# Fitting a nanobody to a loop of Maf

A phenylalanine sits on a loop of the septum formation protein Maf from Rhodobacterales, flanked by prolines and close to several charged residues. The nanobody that began this design run gathered three side chains around its ring. All structures and binding outcomes described here came from computation, with nothing measured in a lab.

Target sequence: MLCADTTVALGRRILGKPADEAEARRFLDLLSGRRHRVYTAVAVKTGDTIRERLVESRVRMKPLFPTERDGYLATGDWQGKAGGYSIQGPAGAFIPWISGSYTAIVGLPMAETAQLLQAAGLRIWGAA

Starting nanobody: EVQLVESGGGLVQPGGSLRLSCAASGGTSSYSETGWFRQAPGKEREFVAAIRWIDGGTAYADSVKGRFTISADNSKNTAYLQMNSLKPEDTAVYYCAKTDGIDVVDWGQGTLVTVSS

Backbone model:
Amino acid sequence: MLCADTTVALGRRILGKPADEAEARRFLDLLSGRRHRVYTAVAVKTGDTIRERLVESRVRMKPLFPTERDGYLATGDWQGKAGGYSIQGPAGAFIPWISGSYTAIVGLPMAETAQLLQAAGLRIWGAA
Amino acid sequence: EVQLVESGGGLVQPGGSLRLSCAASGGTSSYSETGWFRQAPGKEREFVAAIRWIDGGTAYADSVKGRFTISADNSKNTAYLQMNSLKPEDTAVYYCAKTDGIDVVDWGQGTLVTVSS
Repeated sequence: MLCADTTVALGRRILGKPADEAEARRFLDLLSGRRHRVYTAVAVKTGDTIRERLVESRVRMKPLFPTERDGYLATGDWQGKAGGYSIQGPAGAFIPWISGSYTAIVGLPMAETAQLLQAAGLRIWGAA
Repeated sequence: EVQLVESGGGLVQPGGSLRLSCAASGGTSSYSETGWFRQAPGKEREFVAAIRWIDGGTAYADSVKGRFTISADNSKNTAYLQMNSLKPEDTAVYYCAKTDGIDVVDWGQGTLVTVSS
């Protein structure tokens, strides 16, 4: 079993999945023009054994004008996304810089996940 | 090379107001925006406000929304930051900047704003 969970943090504030468009708007207003952190936890369970990793990445969001913010919200891409945005969707236009793992920011840290699966005995590369 | 000169900083009591100015001169520019940033002692420089030259659109940091207003006078090549309802946490060096919308291309020298009784 493989599970992952992504958390967006701005200082001491945690920005989960927005409940509605108004909350997504507030999250984007908070993130606008600042750097924030993205934490992604991944766990692999095999039998009674749990293997897990926590990956931290940093993201810079450019200052957002109301037309940009409202235009993004109108796409609906914010739904179900920690922090109110997805880097691989249209919000990528707002993100000029990251530090860390792109796949972790998306929601599944692929390098770490591959290592956990291999440690659990799964063949990742080559013939099964 | 563009020269940016900030003015209007000073000491003000909590609840007071200040108006900062940023006069630009010289050089050619690929700027699309003028912005204000600030840096408090021991903290990173943070975005405050920006105005786009093409349409006059404005953007604000959440911490100053409703209290600060950015404007521009194109005939004087000058941008302004009206700061109302000032709080001690607004104390910082305020920098004018010309940006391409992503990165700052030119910085001013900064003007100190102190909000204290």

Numbering runs sequentially along each chain and follows no antibody scheme. The phenylalanine, target Phe65, met the binder's Glu33 in CDR1 and its Arg52 and Ala59 in CDR2. Binder Ile102 and Asp103, in CDR3, reached target Arg60. Each trial changed the template, meaning the best design up to that point, and every replacement was in the binder.

## CDR2 and the Phe65 ring

Trial 1, p.Arg52Ser, shortened a side chain that lay against target Phe65 and hydrogen-bonded to target Thr67. It was predicted to destabilize the complex severely. No reliable binding arrangement emerged, probably because serine could not reach far enough to replace those contacts.

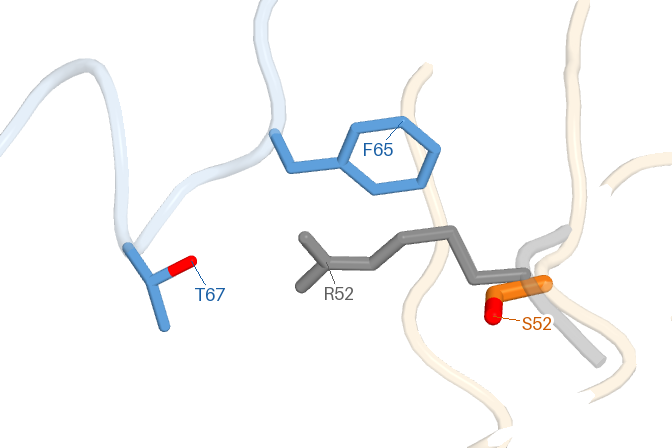
The p.Arg52Ser variant overlaid on the template's pose, with the old side chain gray, the new one orange, and target Phe65 and Thr67 blue. Only one of the repeated predictions is pictured each time, with dashes for its possible hydrogen bonds; some don't hold up in repeat predictions, and the text doesn't count them.

In trial 2, p.Ala59Leu enlarged another residue resting on target Phe65. The replacement was predicted to be deleterious, and the nanobody's placement became uncertain. A branched side chain may have crowded a space suited to a methyl group.

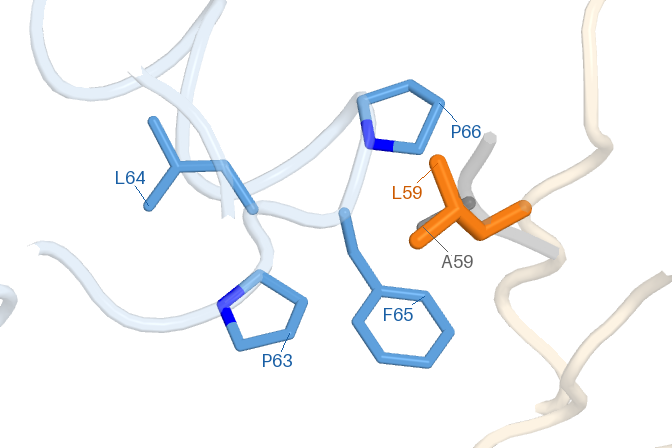
The p.Ala59Leu site beside target Pro63, Leu64, Phe65 and Pro66.

Trial 3 made p.Gly57Ser at a CDR2 position that only grazed target Phe65. It was predicted to be neutral, and the template kept its glycine. Serine made equally little contact with the ring. Meanwhile, binder Arg52 gained a salt bridge to target Glu68 but also approached the positive target Lys62, effects that may have offset each other.

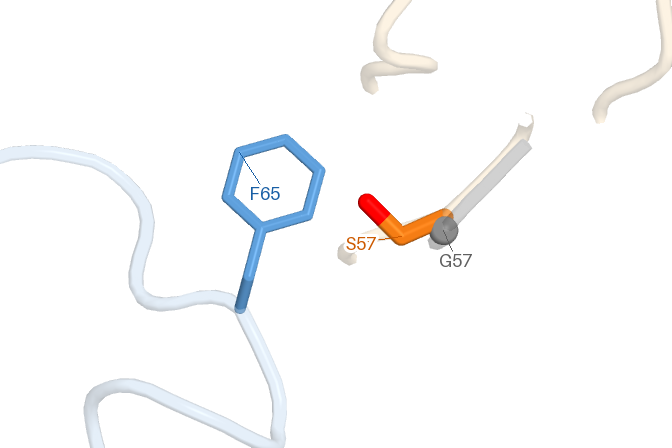
The p.Gly57Ser site with target Phe65.

Trial 4, p.Arg52Phe, put an aromatic ring in place of the arginine touching target Phe65 and Thr67. This was predicted to destabilize the complex. The model offered no dependable pose, suggesting that a rigid ring could not stand in for a long, flexible, charged side chain.

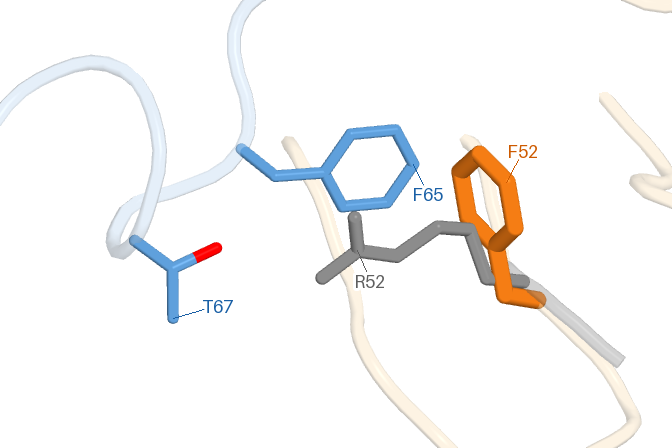
The p.Arg52Phe variant overlaid on the template's pose, near target Phe65 and Thr67.

With p.Ala59Met, trial 5 lengthened the alanine that met target Phe65. The predicted effect was deleterious, and the binding geometry was unresolved. Since flexible methionine fared much like leucine, size was the likely obstacle.

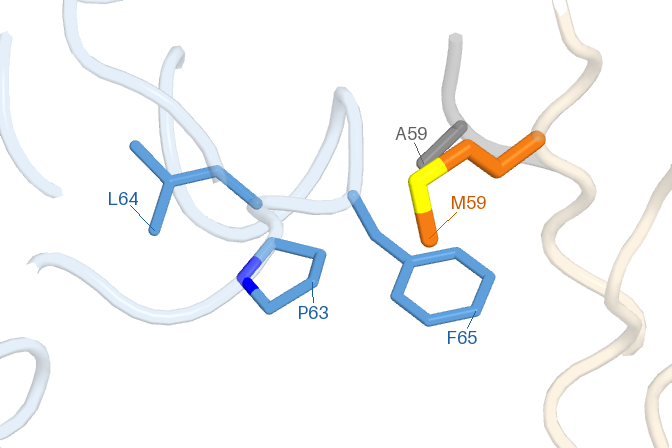
The p.Ala59Met site with target Pro63, Leu64 and Phe65.

Trial 6, p.Gly57Arg, added a long, positive side chain where glycine had brushed target Phe65. It was predicted to be strongly deleterious. No trustworthy pose remained to inspect, but bulk or repulsion from binder Arg52 could have been responsible.

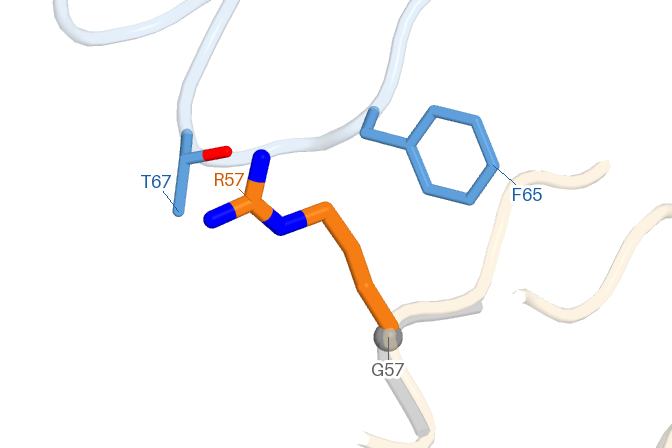
The p.Gly57Arg variant superimposed on the template's pose, with target Phe65 and Thr67.

## CDR1 and CDR3, on the flanks

Trial 7 introduced p.Ser29Leu in CDR1, where serine had no lasting contact with the target. It was predicted to stabilize the complex, and this design became the template. Leucine made no lasting contact either, so the interface contacts did not explain the gain.

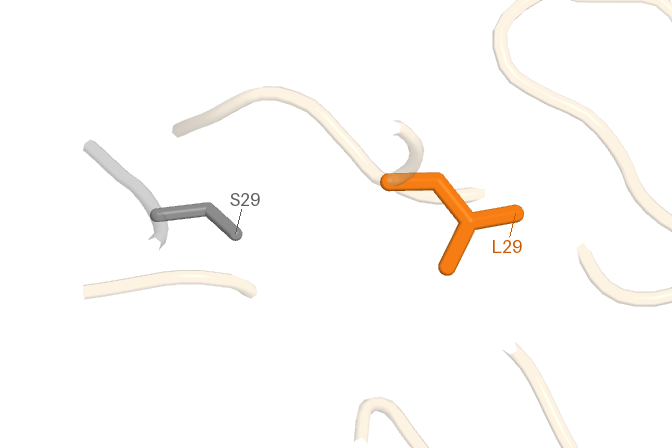
The p.Ser29Leu site, with the earlier binder overlaid on the new pose and no target residue near enough to draw.

In trial 8, p.Ile102Phe changed a CDR3 residue that leaned on target Pro96 and formed a backbone hydrogen bond to target Arg60. The replacement was predicted to be deleterious. Phenylalanine preserved both interactions and also touched target Lys62, so lost contacts were not the explanation. Its flat ring may simply have fitted less comfortably than isoleucine.

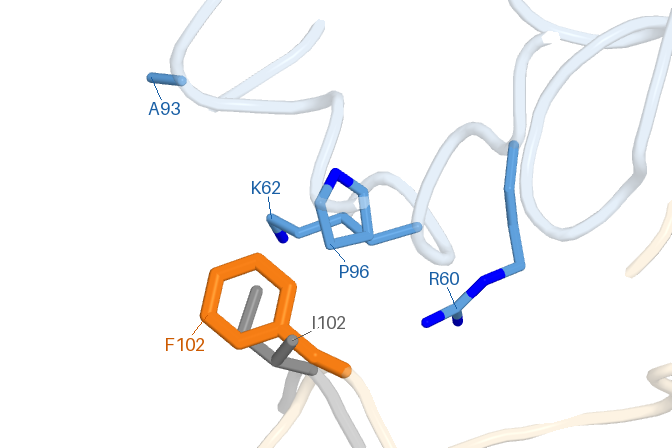
The p.Ile102Phe site among target Arg60, Lys62, Ala93 and Pro96.

## CDR2 and the stretch from Phe65 to Thr67

Trial 9, p.Arg52Gly, removed a side chain that in this template still lay on target Phe65, though without the hydrogen bond to Thr67. It was predicted to destabilize the complex greatly, and the nanobody could not be placed reliably. Glycine and serine both cost more than phenylalanine had here, which suggests that covering the target's ring was a large part of arginine's role.

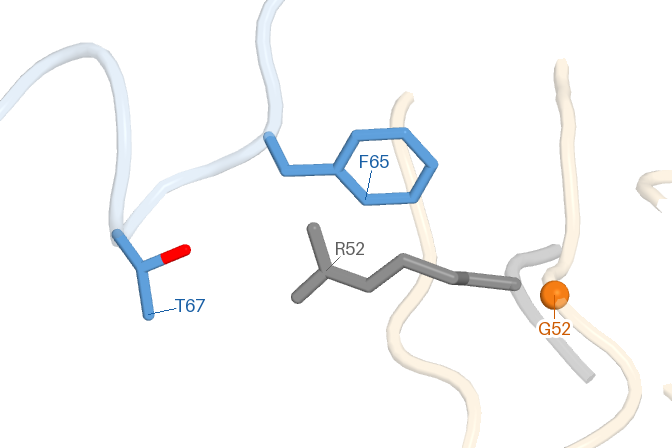
The p.Arg52Gly variant overlaid on the template's pose, beside target Phe65 and Thr67.

Trial 10 made p.Gly57Glu, replacing the glycine that skimmed target Phe65. This was predicted to be beneficial and was carried forward alongside Leu29. Glutamate settled against target Phe65, Pro66 and Thr67, hydrogen-bonding to both the backbone and the side chain of the threonine. Pro66 and Thr67 begin a helix, where backbone NH groups often lack partners, so a carboxylate was probably a natural match.

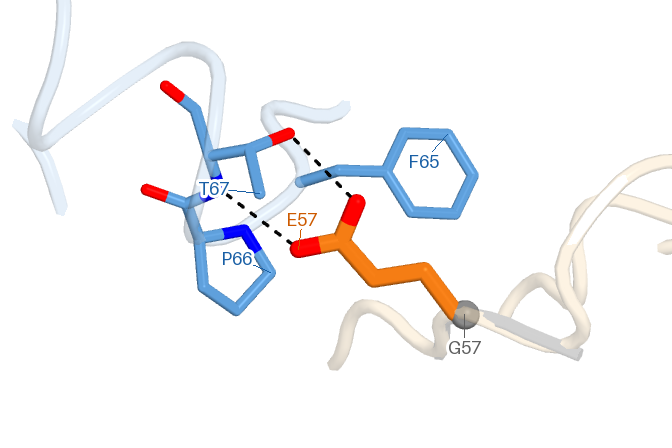
The p.Gly57Glu site with target Phe65, Pro66 and Thr67.

## CDR1 and CDR3 around Pro63 and Phe65

Trial 11 combined p.Tyr31Ser and p.Glu33Asn in CDR1 with p.Gly101Leu and p.Val105Asp in CDR3. Binder Glu33 had rested on target Phe65, Gly101 had lightly touched target Lys62 and Pro63, and the other two had no persistent target contact. Together, the replacements were predicted to stabilize the complex, and all four entered the template.

Binder Asn33 stayed on the ring, Leu101 nestled against target Pro63 and Phe65, and Ser31 and Asp105 still lacked steady partners on the target. The salt bridge from binder Asp103 to target Arg60 disappeared. Added nonpolar contact may have outweighed that loss, but no single replacement could be credited.

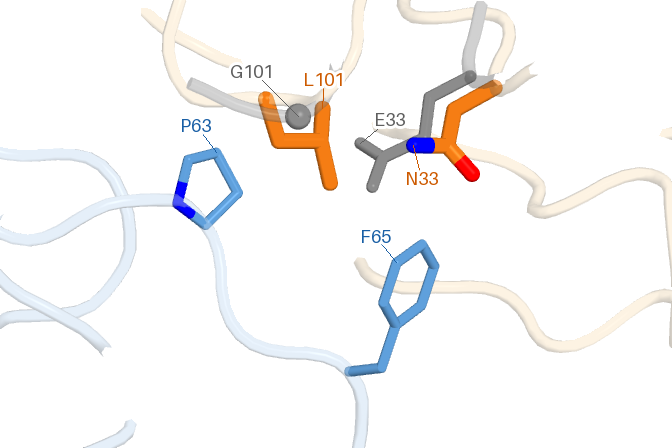
The p.Gly101Leu and p.Glu33Asn sites with target Pro63 and Phe65.

## The Thr67 helix and the Pro96 patch

Trial 12, p.Glu57Arg, reversed the charge of the residue that contacted target Phe65 and Pro66 and hydrogen-bonded to Thr67. It was predicted to be highly deleterious, leaving no credible pose. Arginine's side chain donates hydrogen bonds where glutamate's accepts them, and its positive charge was probably ill suited to the start of a helix.

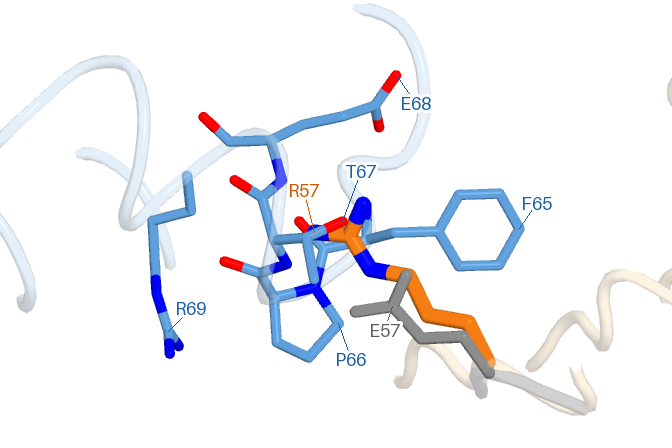
The p.Glu57Arg variant overlaid on the template's pose, along target Phe65 through Arg69.

In trial 13, p.Ile102Glu placed an acid where isoleucine touched target Pro96 and made its backbone hydrogen bond to target Arg60. The change was predicted to destabilize the complex sharply. That bond survived, but the Pro96 contact vanished and the nanobody shifted.

Binder Leu101 left target Pro63, and the framework residues Asp62 and Lys65 lost their respective salt bridges to target Arg26 and Asp29. New contacts formed from binder Ala50 to target Phe65, from Arg52 to target Thr67 and from Thr99 to target Pro63, apparently without compensating. A charge on a nonpolar patch was the likely trigger.

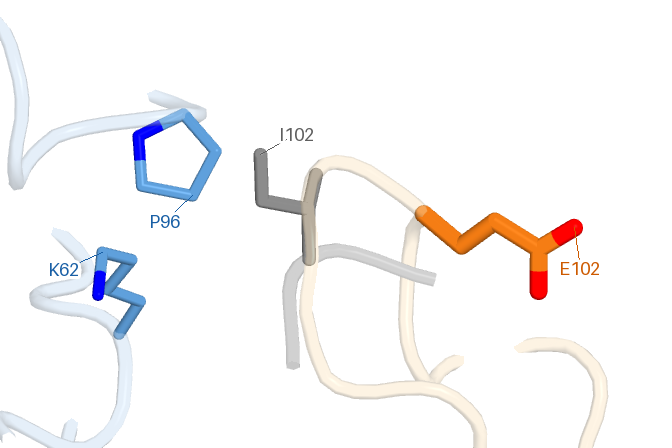
The p.Ile102Glu site with target Lys62 and Pro96.

Trial 14 combined p.Asn33Asp, p.Ala50Gly, p.Leu101Tyr and p.Ile102Asp. In the template, Asn33 touched target Phe65, Ala50 in CDR2 grazed it, Leu101 covered target Pro63 and Phe65, and Ile102 engaged target Arg60 and Pro96. The set was predicted to be strongly deleterious.

Binder Asp33 and Gly50 kept their predecessors' contacts, but Tyr101 had no stable partner and Asp102 retained only the backbone bond. The pose moved, both framework salt bridges broke, and binder Asp62 approached the similarly charged target Asp29. Binder Phe37 did meet target Pro63, and Arg52 hydrogen-bonded to target Thr67. The resemblance to trial 13 made the acid at 102 a suspect, although the four effects could not be separated.

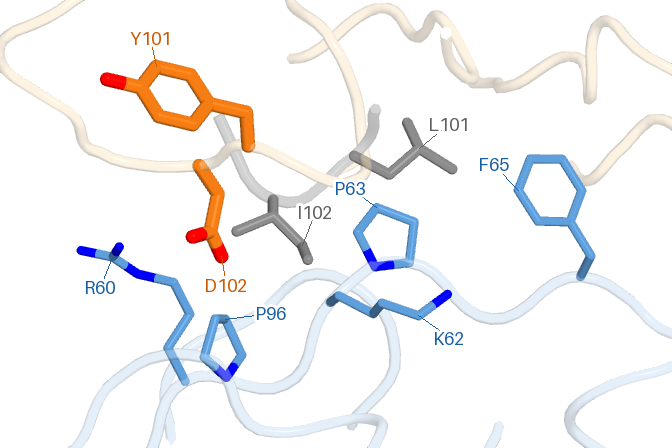
The p.Ile102Asp and p.Leu101Tyr sites with target Arg60, Lys62, Pro63, Phe65 and Pro96.

Trial 15, p.Glu57Tyr, exchanged the glutamate lying along target Phe65, Pro66 and Thr67 for an aromatic residue. It was predicted to destabilize the complex severely, and no convincing arrangement was found. Tyrosine was probably too bulky, and its hydroxyl a poor substitute for a carboxylate.

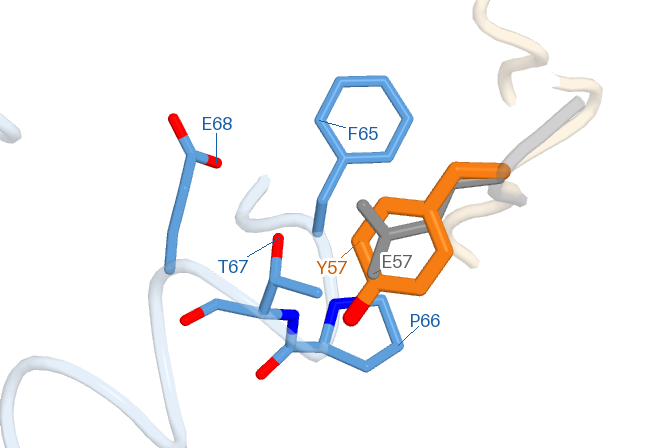
The p.Glu57Tyr variant superimposed on the template's pose, with target Phe65 through Glu68.

Trial 16, p.Glu57Ser, put a short polar side chain in place of that same partner of target Phe65, Pro66 and Thr67. It was predicted to be deleterious. Serine touched only Phe65, presumably small enough to fit but too short to hydrogen-bond to the helix.

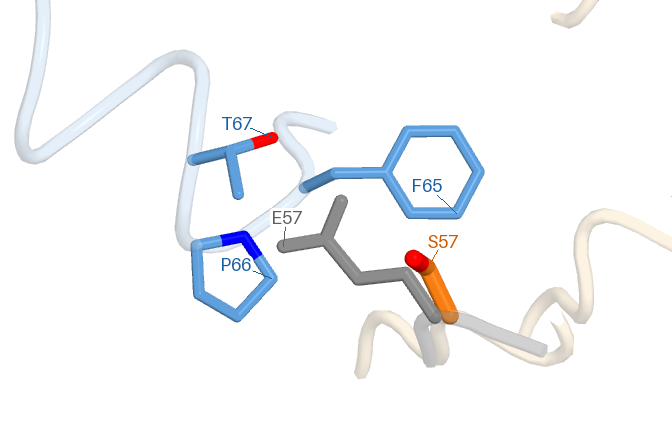
The p.Glu57Ser site beside target Phe65, Pro66 and Thr67.

## The whole interface

The best design was the template from trial 11, carrying p.Ser29Leu, p.Tyr31Ser, p.Glu33Asn, p.Gly57Glu, p.Gly101Leu and p.Val105Asp. It was predicted to form a far more stable complex than the starting nanobody, and its interface was modelled with confidence.

Final sequence: EVQLVESGGGLVQPGGSLRLSCAASGGTLSSSNTGWFRQAPGKEREFVAAIRWIDGETAYADSVKGRFTISADNSKNTAYLQMNSLKPEDTAVYYCAKTDLIDVDDWGQGTLVTVSS

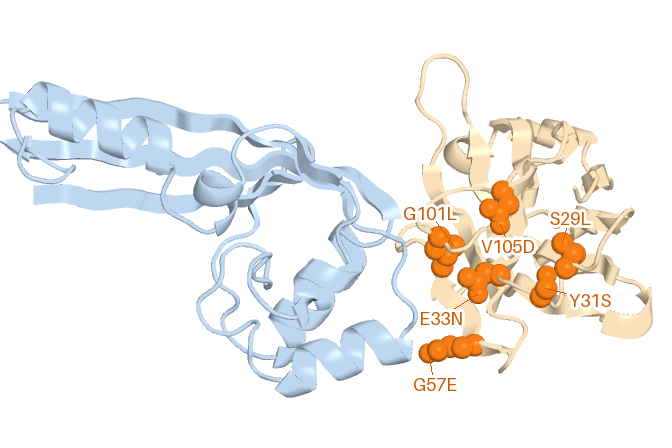
The final complex, with the target pale blue, the binder pale orange and side chains that differ from the start shown as orange spheres.

The predictions favored a binder that surrounded target Phe65, with a long arginine at 52, a small alanine at 59 and a glutamate at 57 that also reached the helix at target Thr67. Binder Asn33 and Leu101 completed that enclosure, though they were favored only as part of a group. At 102, nonpolar isoleucine was preferred against target Pro96. In the framework, Phe47 rested on target Gly33 and Pro63, while Asp62 and Lys65 paired with target Arg26 and Asp29, but none of these three was varied.

The predictions argued against shrinking binder position 52 or giving it a phenylalanine, enlarging 59, putting arginine or tyrosine at 57 or shortening its glutamate, and placing an acid or phenylalanine at 102.